# Fitting a minibinder to a PaaI thioesterase

An arginine stands out on a loop of our target, a PaaI family thioesterase from Gemmiger formicilis, offering both a charged side chain and a backbone to bond with. Our 68-residue minibinder covers this loop, several strands and a greasy helical patch. All structures and outcomes here are computed predictions about that interface, not measurements.

Target: MEYYEALQKLISHDDFTKSLGFTVHEMGKDYVSLEAGVTMEHCNGYGALHGGYLMALADCAAGYAAFTDGRYYVTQSNHMSFLKNVSSGKIFINARVLKRGRLVSVVRVEIFSGEECLLCEGSFNCYCIEPGESGK

Starting binder: QRRRPAGSFFGAMTPEDQERLLDEAKSPEDLEEDFENGDDGADDPEARAAFRRFAATYLRLKRRRARR

A model of the two together, with the target as the first chain:
Amino acid sequence: MEYYEALQKLISHDDFTKSLGFTVHEMGKDYVSLEAGVTMEHCNGYGALHGGYLMALADCAAGYAAFTDGRYYVTQSNHMSFLKNVSSGKIFINARVLKRGRLVSVVRVEIFSGEECLLCEGSFNCYCIEPGESGK
Amino acid sequence: QRRRPAGSFFGAMTPEDQERLLDEAKSPEDLEEDFENGDDGADDPEARAAFRRFAATYLRLKRRRARR
């Protein structure tokens, strides 16, 4: 898939992203699903996934979904609700673009454990920036 | 030097990104028109709510820059 290969090149030097421990499960136009295994290093002192870790996964997923129109984005703002948590298993971080503007695109993110256990959800405002100069 | 290196995308807006946004959008009305005329979304209430949070931030930044 063309988006996947371009994305992998862009993040290959991003140690923060690598530390999150996810893989791309599915990627297509306006959509990304990331997969991650729950590990203790991403949990709080009570053994539940840290809210900040979930936010970081959501931010990555949102940016990647926005990227599928070929434009580059940074996060302008977001709003997340944390509904449930888990201490083991796999989670899926699903991002879908709701609307694309010239300057800002809105992306919805949902994080699931298993088939239907919604852990958190929210939205991201992604600001479109121009890529580096082409044809330089 | 107006262009970002390719490997510096993804992440939070920088001060340079903020200045560019304020320069590219002439008014809140431009932002709203850009959003409403976007290509890939139904009139989704959730997308509209998220946009309103963005627009509020834009207005605050615009006012702060004008006072400098």
């Amino acid at each position: 898939m063309e988006y996947y290969e371009a994305l992998q090149k862009l993040i290959s030097h991003d140690d923060f992203t690598k530390s999150l421990g996810f893989t791309v499960h599915e990627m297509g136009k306006d959509y990304v699903s990331l997969e991650a295994g729950v590990t203790m290093e991403h949990c709080n002192g009570y053994g539940a996934l840290h809210g900040g870790y979930l936010m970081a996964l959501a931010d990555c997923a949102a940016g990647y979904a926005a990227f599928t129109d070929g434009r580059y984005y940074v996060t302008q703002s977001n709003h997340m609700s944390f509904l449930k948590n888990v201490s083991s298993g796999k989670i899926f971080i699903n991002a879908r673009v709701l609307k694309r503007g010239r300057l800002v695109s809105v992306v919805r993110v949902e994080i699931f454990s298993g088939e239907e256990c919604l852990l958190c959800e929210g939205s991201f405002n992604c600001y479109c920036i121009e890529p580096g100069e082409s044809g330089k | 030097q107006r262009r970002r290196p390719a490997g510096s995308f993804f992440g939070a807006m920088t001060p340079e990104d903020q200045e560019r946004l304020l320069d590219e959008a002439k008014s809140p009305e431009d932002l709203e028109e850009d959003f409403e005329n976007g290509d890939d979304g139904a009139d989704d209430p959730e997308a509209r709510a998220a946009f309103r949070r963005f627009a509020a931030t834009y207005l605050r930044l615009k006012r702060r820059r004008a006072r400098r």

Each mutant is compared with the parent sequence, the best design so far. Edited residues are the binder's, and the residues they touch are the target's.

## Along the strands

Q: Arg20 rests on target Ile129, Phe51 grazes Asn125, and Arg53 meets His79 and hydrogen-bonds to Ser123. Is a mutant with Arg20→Trp, Phe51→Val and Arg53→Gly likely to gain or lose affinity?

A: A large loss is predicted, with no reliable pose. Glycine removes Arg53's side chain and may weaken its helix.

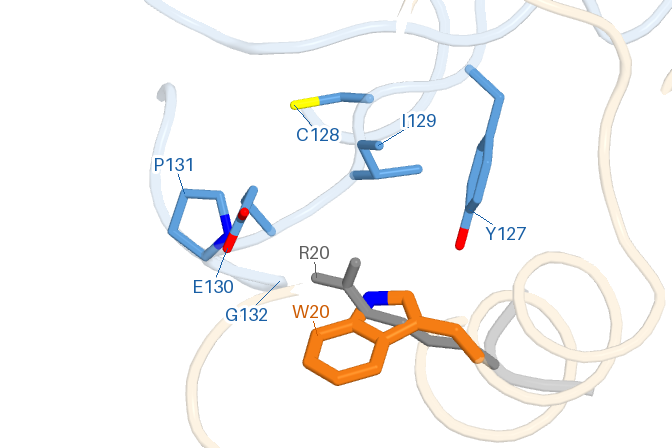
Arg20→Trp near target Ile129, with the old side chain gray, the new orange and target residues blue. Dashes in these pictures mark polar contacts in a single prediction; the description keeps to bonds found in a majority of the models.

Q: Gly11 pairs backbones with target Thr75, Glu46 meets Leu98 and salt-bridges Arg108, and Phe54 covers Gln76, Val104 and Asn125. Do Gly11→Ala, Glu46→Asp and Phe54→Leu improve complementarity?

A: No, predicted binding worsens, and placement is uncertain. The smaller side chains at 46 and 54 may fall short of their partners.

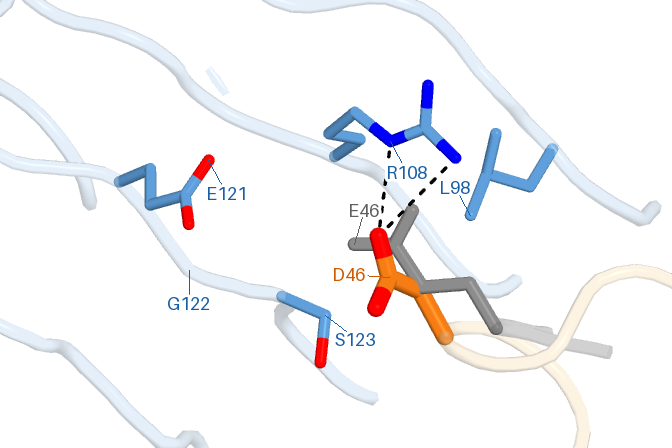
Glu46→Asp near target Leu98 and Arg108.

Q: Asp17 touches target Tyr127, Phe35 meets Lys99 and Val106, and Phe51 skims Asn125. With Asp17→Arg, Phe35→Trp and Phe51→Tyr, is binding tightened or loosened?

A: Loosened, by the look of the prediction. Bulkier rings may crowd the interface, but no dependable pose confirms this.

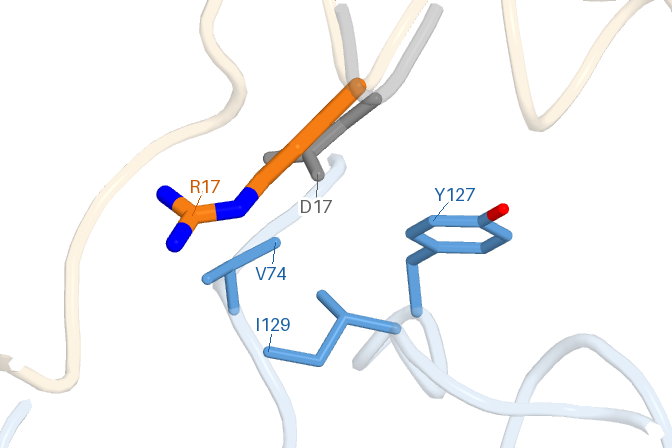
Asp17→Arg near target Tyr127.

## The binder's loops

Q: Phe9 lies against target Tyr72 and Ile129, while Asp40 and Arg64 have no steady partners. Do Phe9→Pro, Asp40→Gly and Arg64→Glu reduce binding?

A: No, predicted binding increases, and all three edits enter the parent sequence. Pro9 meets target Leu10 and Tyr72. Binder Ser8, Gly38 and Gly41 gain backbone hydrogen bonds to Leu10, Lys99 and Leu98 respectively, though two packing contacts elsewhere lapse. Rigid proline and flexible glycine may each help their loop settle.

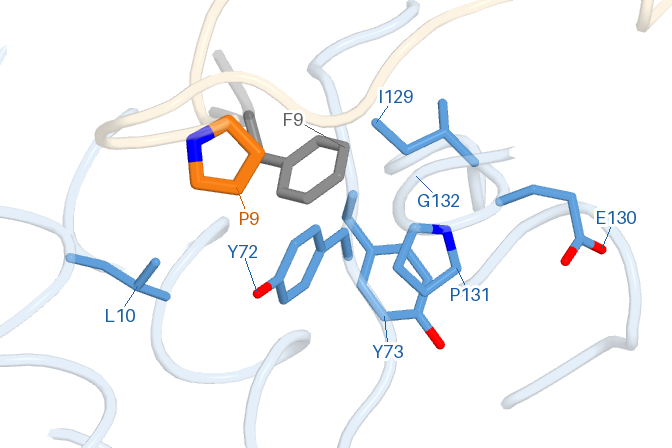
Phe9→Pro near target Leu10 and Tyr72.

Q: Gly11 bonds to target Thr75, Gly40 brushes Leu98 and Lys99, and Thr57 touches Gln76. Are Gly11→Asp, Gly40→Thr and Thr57→Gln likely to raise or lower affinity?

A: Predicted affinity falls steeply. Thr40 gains a hydrogen bond to target Asp30, but Gln57 hardly reaches Gln76. Asp11 keeps its backbone bond while binder residues 8 to 10 each lose a contact, suggesting a distorted loop.

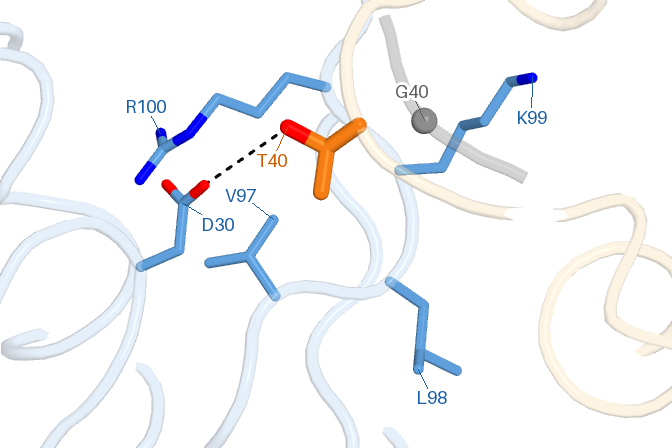
Gly40→Thr near target Asp30 and Leu98.

Q: Arg3 grazes target Gly132 and Glu133, Met13 nestles among Val74, Gln76 and Tyr127, and Ala47 touches Leu98. Do Arg3→Lys, Met13→Ala and Ala47→Leu improve the fit?

A: No, modelled binding worsens. Ala13 keeps its backbone bond to Thr75 but loses Gln76 and Tyr127. Leu47's added contacts with Lys99 and Val106 apparently cannot compensate.

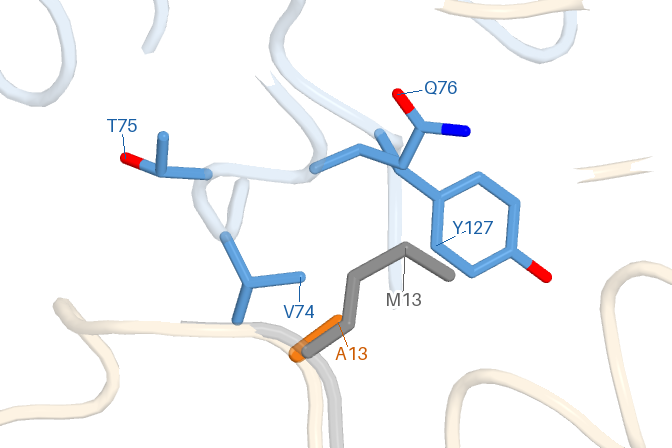
Met13→Ala near target Val74, Gln76 and Tyr127.

Q: Asp39 pairs backbones with target Arg100, and Ala42 skims Lys99. Do Asp39→Ala, Ala42→Arg and Phe51→Tyr, replacing the ring beside Asn125, tighten or loosen binding?

A: They are predicted to loosen it. The backbone bond survives and Tyr51 reaches Val104, but Arg42 sits near Lys99. Losing an acid and adding a base probably suits this positive stretch poorly.

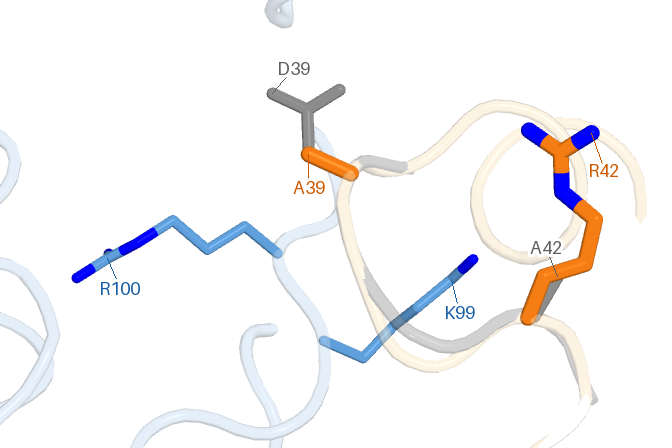
Asp39→Ala and Ala42→Arg near target Lys99 and Arg100.

Q: Pro5 has no steady partner, Asp39 bonds to target Arg100, and Thr57 meets Gln76. Do Pro5→Ala, Asp39→Glu and Thr57→Ile reduce binding?

A: No, computed binding improves, and all three carry forward. Glu39 and Ile57 keep the same partners. Binder Phe10 gains Leu10 and Phe54 gains a backbone hydrogen bond to Gln76, while Phe35 loses one to Lys99. The binder may be seated more snugly.

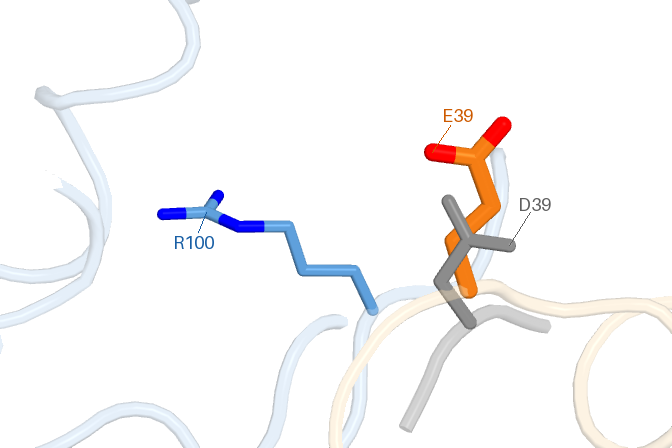
Asp39→Glu near target Arg100.

## The arginine loop and the helical patch

Q: Glu24 and Asp34 salt-bridge target Arg102, our opening arginine. Asp34 also bonds to the backbone of Arg102 and Leu103, and Glu39 to that of Arg100. Should Glu24→Tyr, Asp34→Gln and Glu39→Trp gain or lose affinity?

A: A large loss is expected, and no convincing pose emerges. Removing three acids beside a positive loop is a plausible cause.

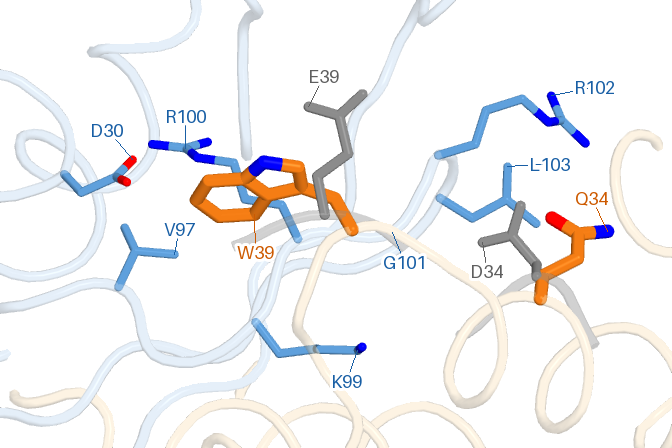
Asp34→Gln and Glu39→Trp, laid onto the earlier pose near target Arg100 and Arg102.

Q: Phe10 sits among target Leu7, Leu10, Ile11, Gly63, Tyr64 and Phe67. Gly40 brushes Leu98, and Glu46 pairs with Arg108. Do Phe10→His, Gly40→Thr and Glu46→Gln improve complementarity?

A: No, predicted binding is far worse, with placement unresolved. Polar histidine probably suits the greasy patch badly, and glutamine cannot form a salt bridge.

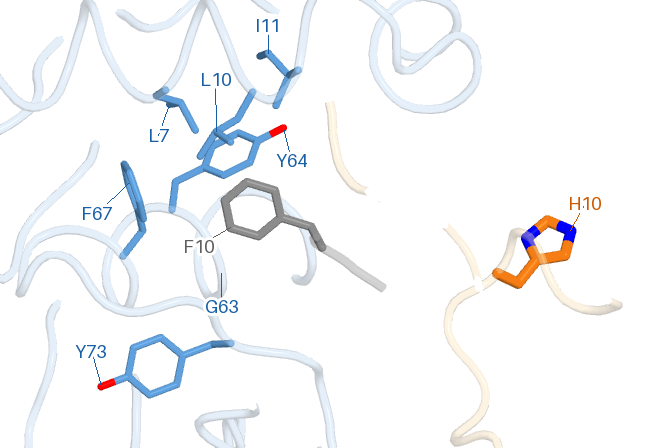
Phe10→His, laid onto the earlier pose near target Tyr64 and Phe67.

Q: Neither Gln18 nor Glu33 steadily touches the target. With Gln18→Asn and Glu33→Arg, is binding tightened or loosened?

A: Tightened, the prediction says, and both join the parent sequence. Neither new residue finds a steady partner, so contacts do not explain the gain.

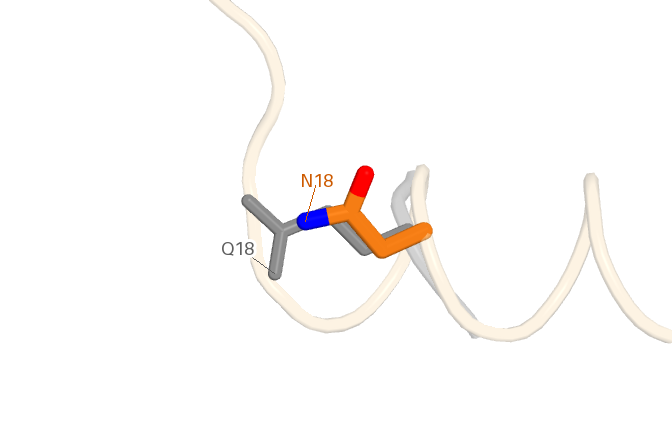
Gln18→Asn, with no target residue close enough to draw.

Q: Ala5 lacks steady contacts, Ser8 pairs backbones with target Leu10, and Glu24 meets Arg102 and Leu103. Do Ala5→Pro, Ser8→Gln and Glu24→Leu reduce binding?

A: No, predicted binding holds, and the parent sequence stays. Ser8's bond and Glu24's salt bridge go, but Leu24 touches Leu103 and Pro131, and binder Phe10 gains a backbone bond to Tyr73. These changes may cancel.

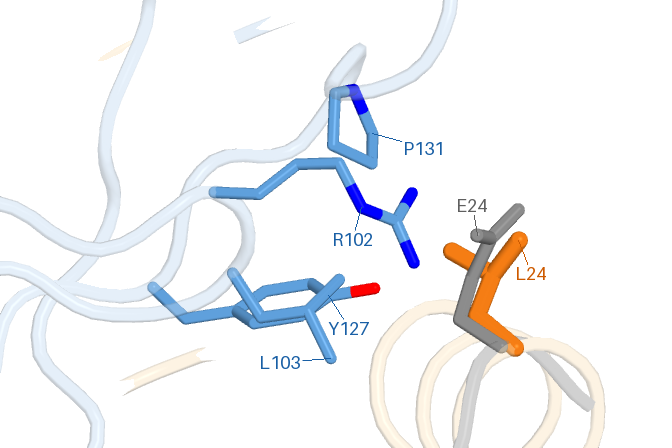
Glu24→Leu near target Arg102, Leu103 and Pro131.

Q: Gly7 grazes target Leu10, Ser8 bonds to it, and Glu24 pairs with Arg102. Are Gly7→Ser, Ser8→Gln and Glu24→Leu likely to gain or lose affinity?

A: Likely neither: predicted affinity holds, and the edits are not kept. Leu24 again reaches Pro131, while binder Asp34 loses its bonds to the target backbone. New packing may offset lost polar contacts.

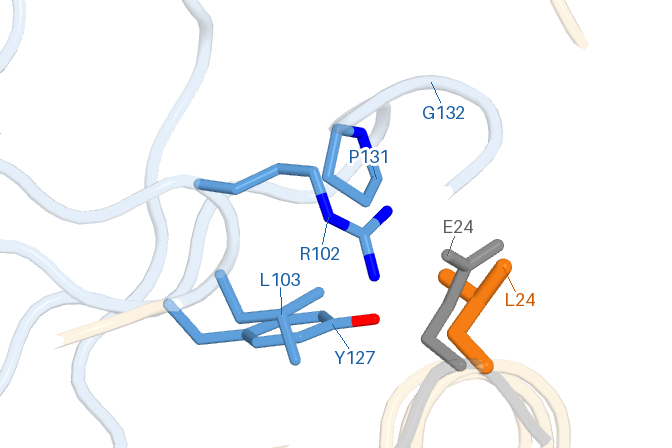
Glu24→Leu near target Leu103, Pro131 and Gly132.

Q: Phe10 occupies the helical patch, and Glu39 bonds to target Arg100. Do Phe10→His and Glu39→Tyr improve the fit?

A: No, modelled binding worsens sharply, without a trustworthy pose. Histidine is again suspect, though the lost acid could also matter.

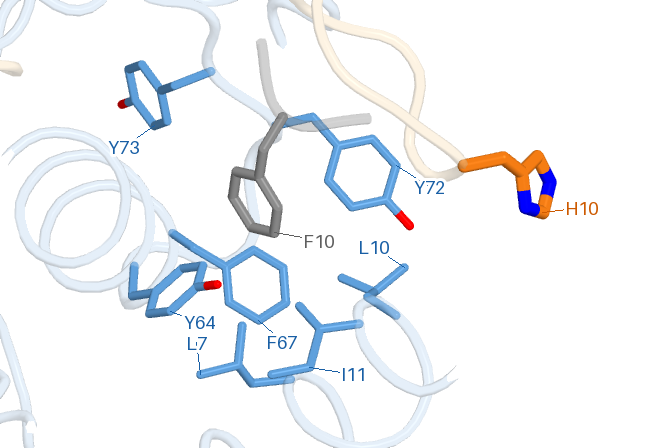
Phe10→His, laid onto the earlier pose near target Leu7 and Phe67.

Q: Arg3 skims target Val74 and Ile129, Phe10 fills the patch, and Glu46 salt-bridges Arg108. Do Arg3→Asn, Phe10→Met and Glu46→Arg tighten or loosen binding?

A: They loosen it greatly in the prediction, leaving the pose uncertain. Methionine may miss the ring's flat shape, and Arg46 could repel Arg108.

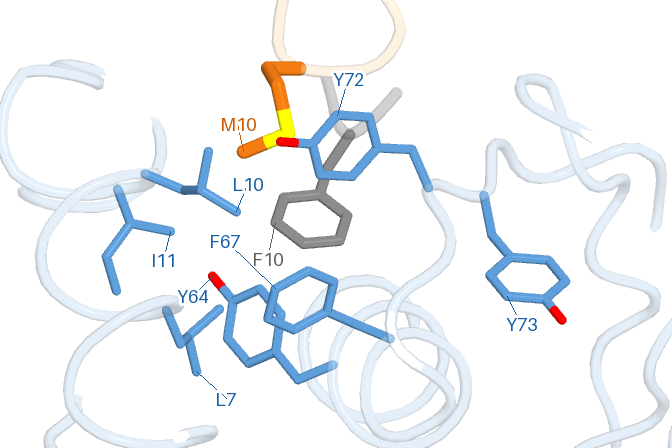
Phe10→Met, laid onto the earlier pose near target Tyr64 and Phe67.

## Around the target's tyrosines and Leu103

Q: Arg20 brushes target Tyr127 and Ile129, Leu21 rests on and bonds to Tyr127, and Phe35 meets Lys99 and Val106. Do Arg20→Ile, Leu21→Phe and Phe35→Trp reduce binding?

A: Yes, predicted binding drops heavily, and no clear pose forms. The larger side chains at 21 and 35 may not fit.

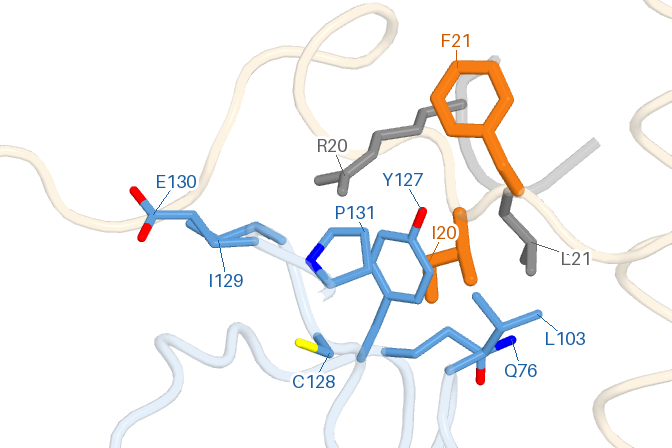
Leu21→Phe and Arg20→Ile, laid onto the earlier pose near target Tyr127 and Ile129.

Q: Arg20 skims target Tyr127 and Ile129, Leu31 grazes Leu103, and Glu39 bonds to Arg100. Should Arg20→Val, Leu31→Phe and Glu39→Lys raise or lower affinity?

A: Much lower affinity is expected. The binder cannot be placed reliably, so repulsion between Lys39 and the positive loop is only one possibility.

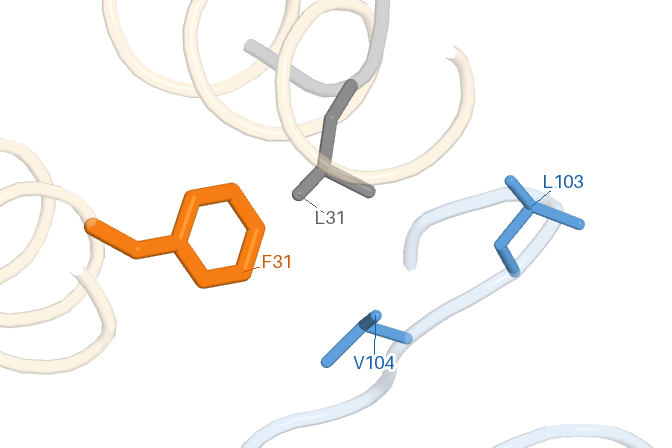
Leu31→Phe, laid onto the earlier pose near target Leu103 and Val104.

Q: Pro9 touches target Leu10 and Tyr72, Asn18 has no steady partner, and Ile57 meets Gln76. Do Pro9→Tyr, Asn18→Gln and Ile57→Thr improve complementarity?

A: No, computed binding is far worse. Tyr9 trades Leu10 for Ile129, and Thr57 hydrogen-bonds to Gln76 while binder Phe54 loses its bond there. Losing proline's shape may contribute, but all three edits remove residues from earlier gains.

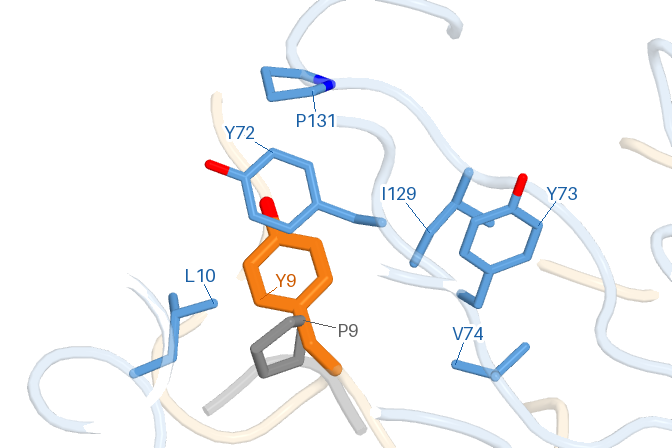
Pro9→Tyr near target Leu10, Tyr72 and Ile129.

## The whole interface

The best design carries Pro5→Ala, Phe9→Pro, Gln18→Asn, Glu33→Arg, Asp39→Glu, Asp40→Gly, Thr57→Ile and Arg64→Glu. It is predicted to bind far better than the start, with a confidently modelled interface.

Final binder: QRRRAAGSPFGAMTPEDNERLLDEAKSPEDLERDFENGEGGADDPEARAAFRRFAAIYLRLKRERARR

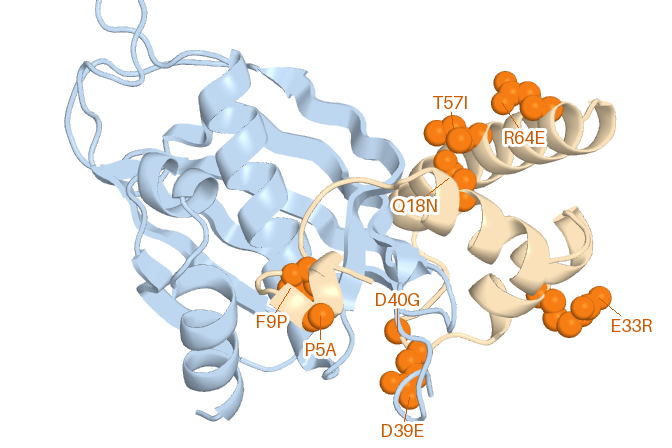
The final complex, with the target pale blue, the binder pale orange and changed side chains as orange spheres.

No edit was tested alone, so each preference is an inference. The predictions favor phenylalanine at binder position 10 for the helical patch, and a long hydrophobic Met13 reaching target Val74, Gln76 and Tyr127. Binder Leu21, Phe35, Phe54 and Ile57 supply further nonpolar packing along the strands.

They also favor acids by the target's arginines: Asp34 at Arg102, Glu46 at Arg108 and Glu39 near Arg100, although that last contact runs through the backbone. Position 24 appears to accept leucine as well as glutamate. In the binder's loops, Pro9, Gly11 and Gly40 seem to support backbone hydrogen bonding to the target.

The predictions argue against replacing Phe10 or those glycines, shortening Met13, enlarging residues 21 or 35, and putting positive charge at 39, 42 or 46.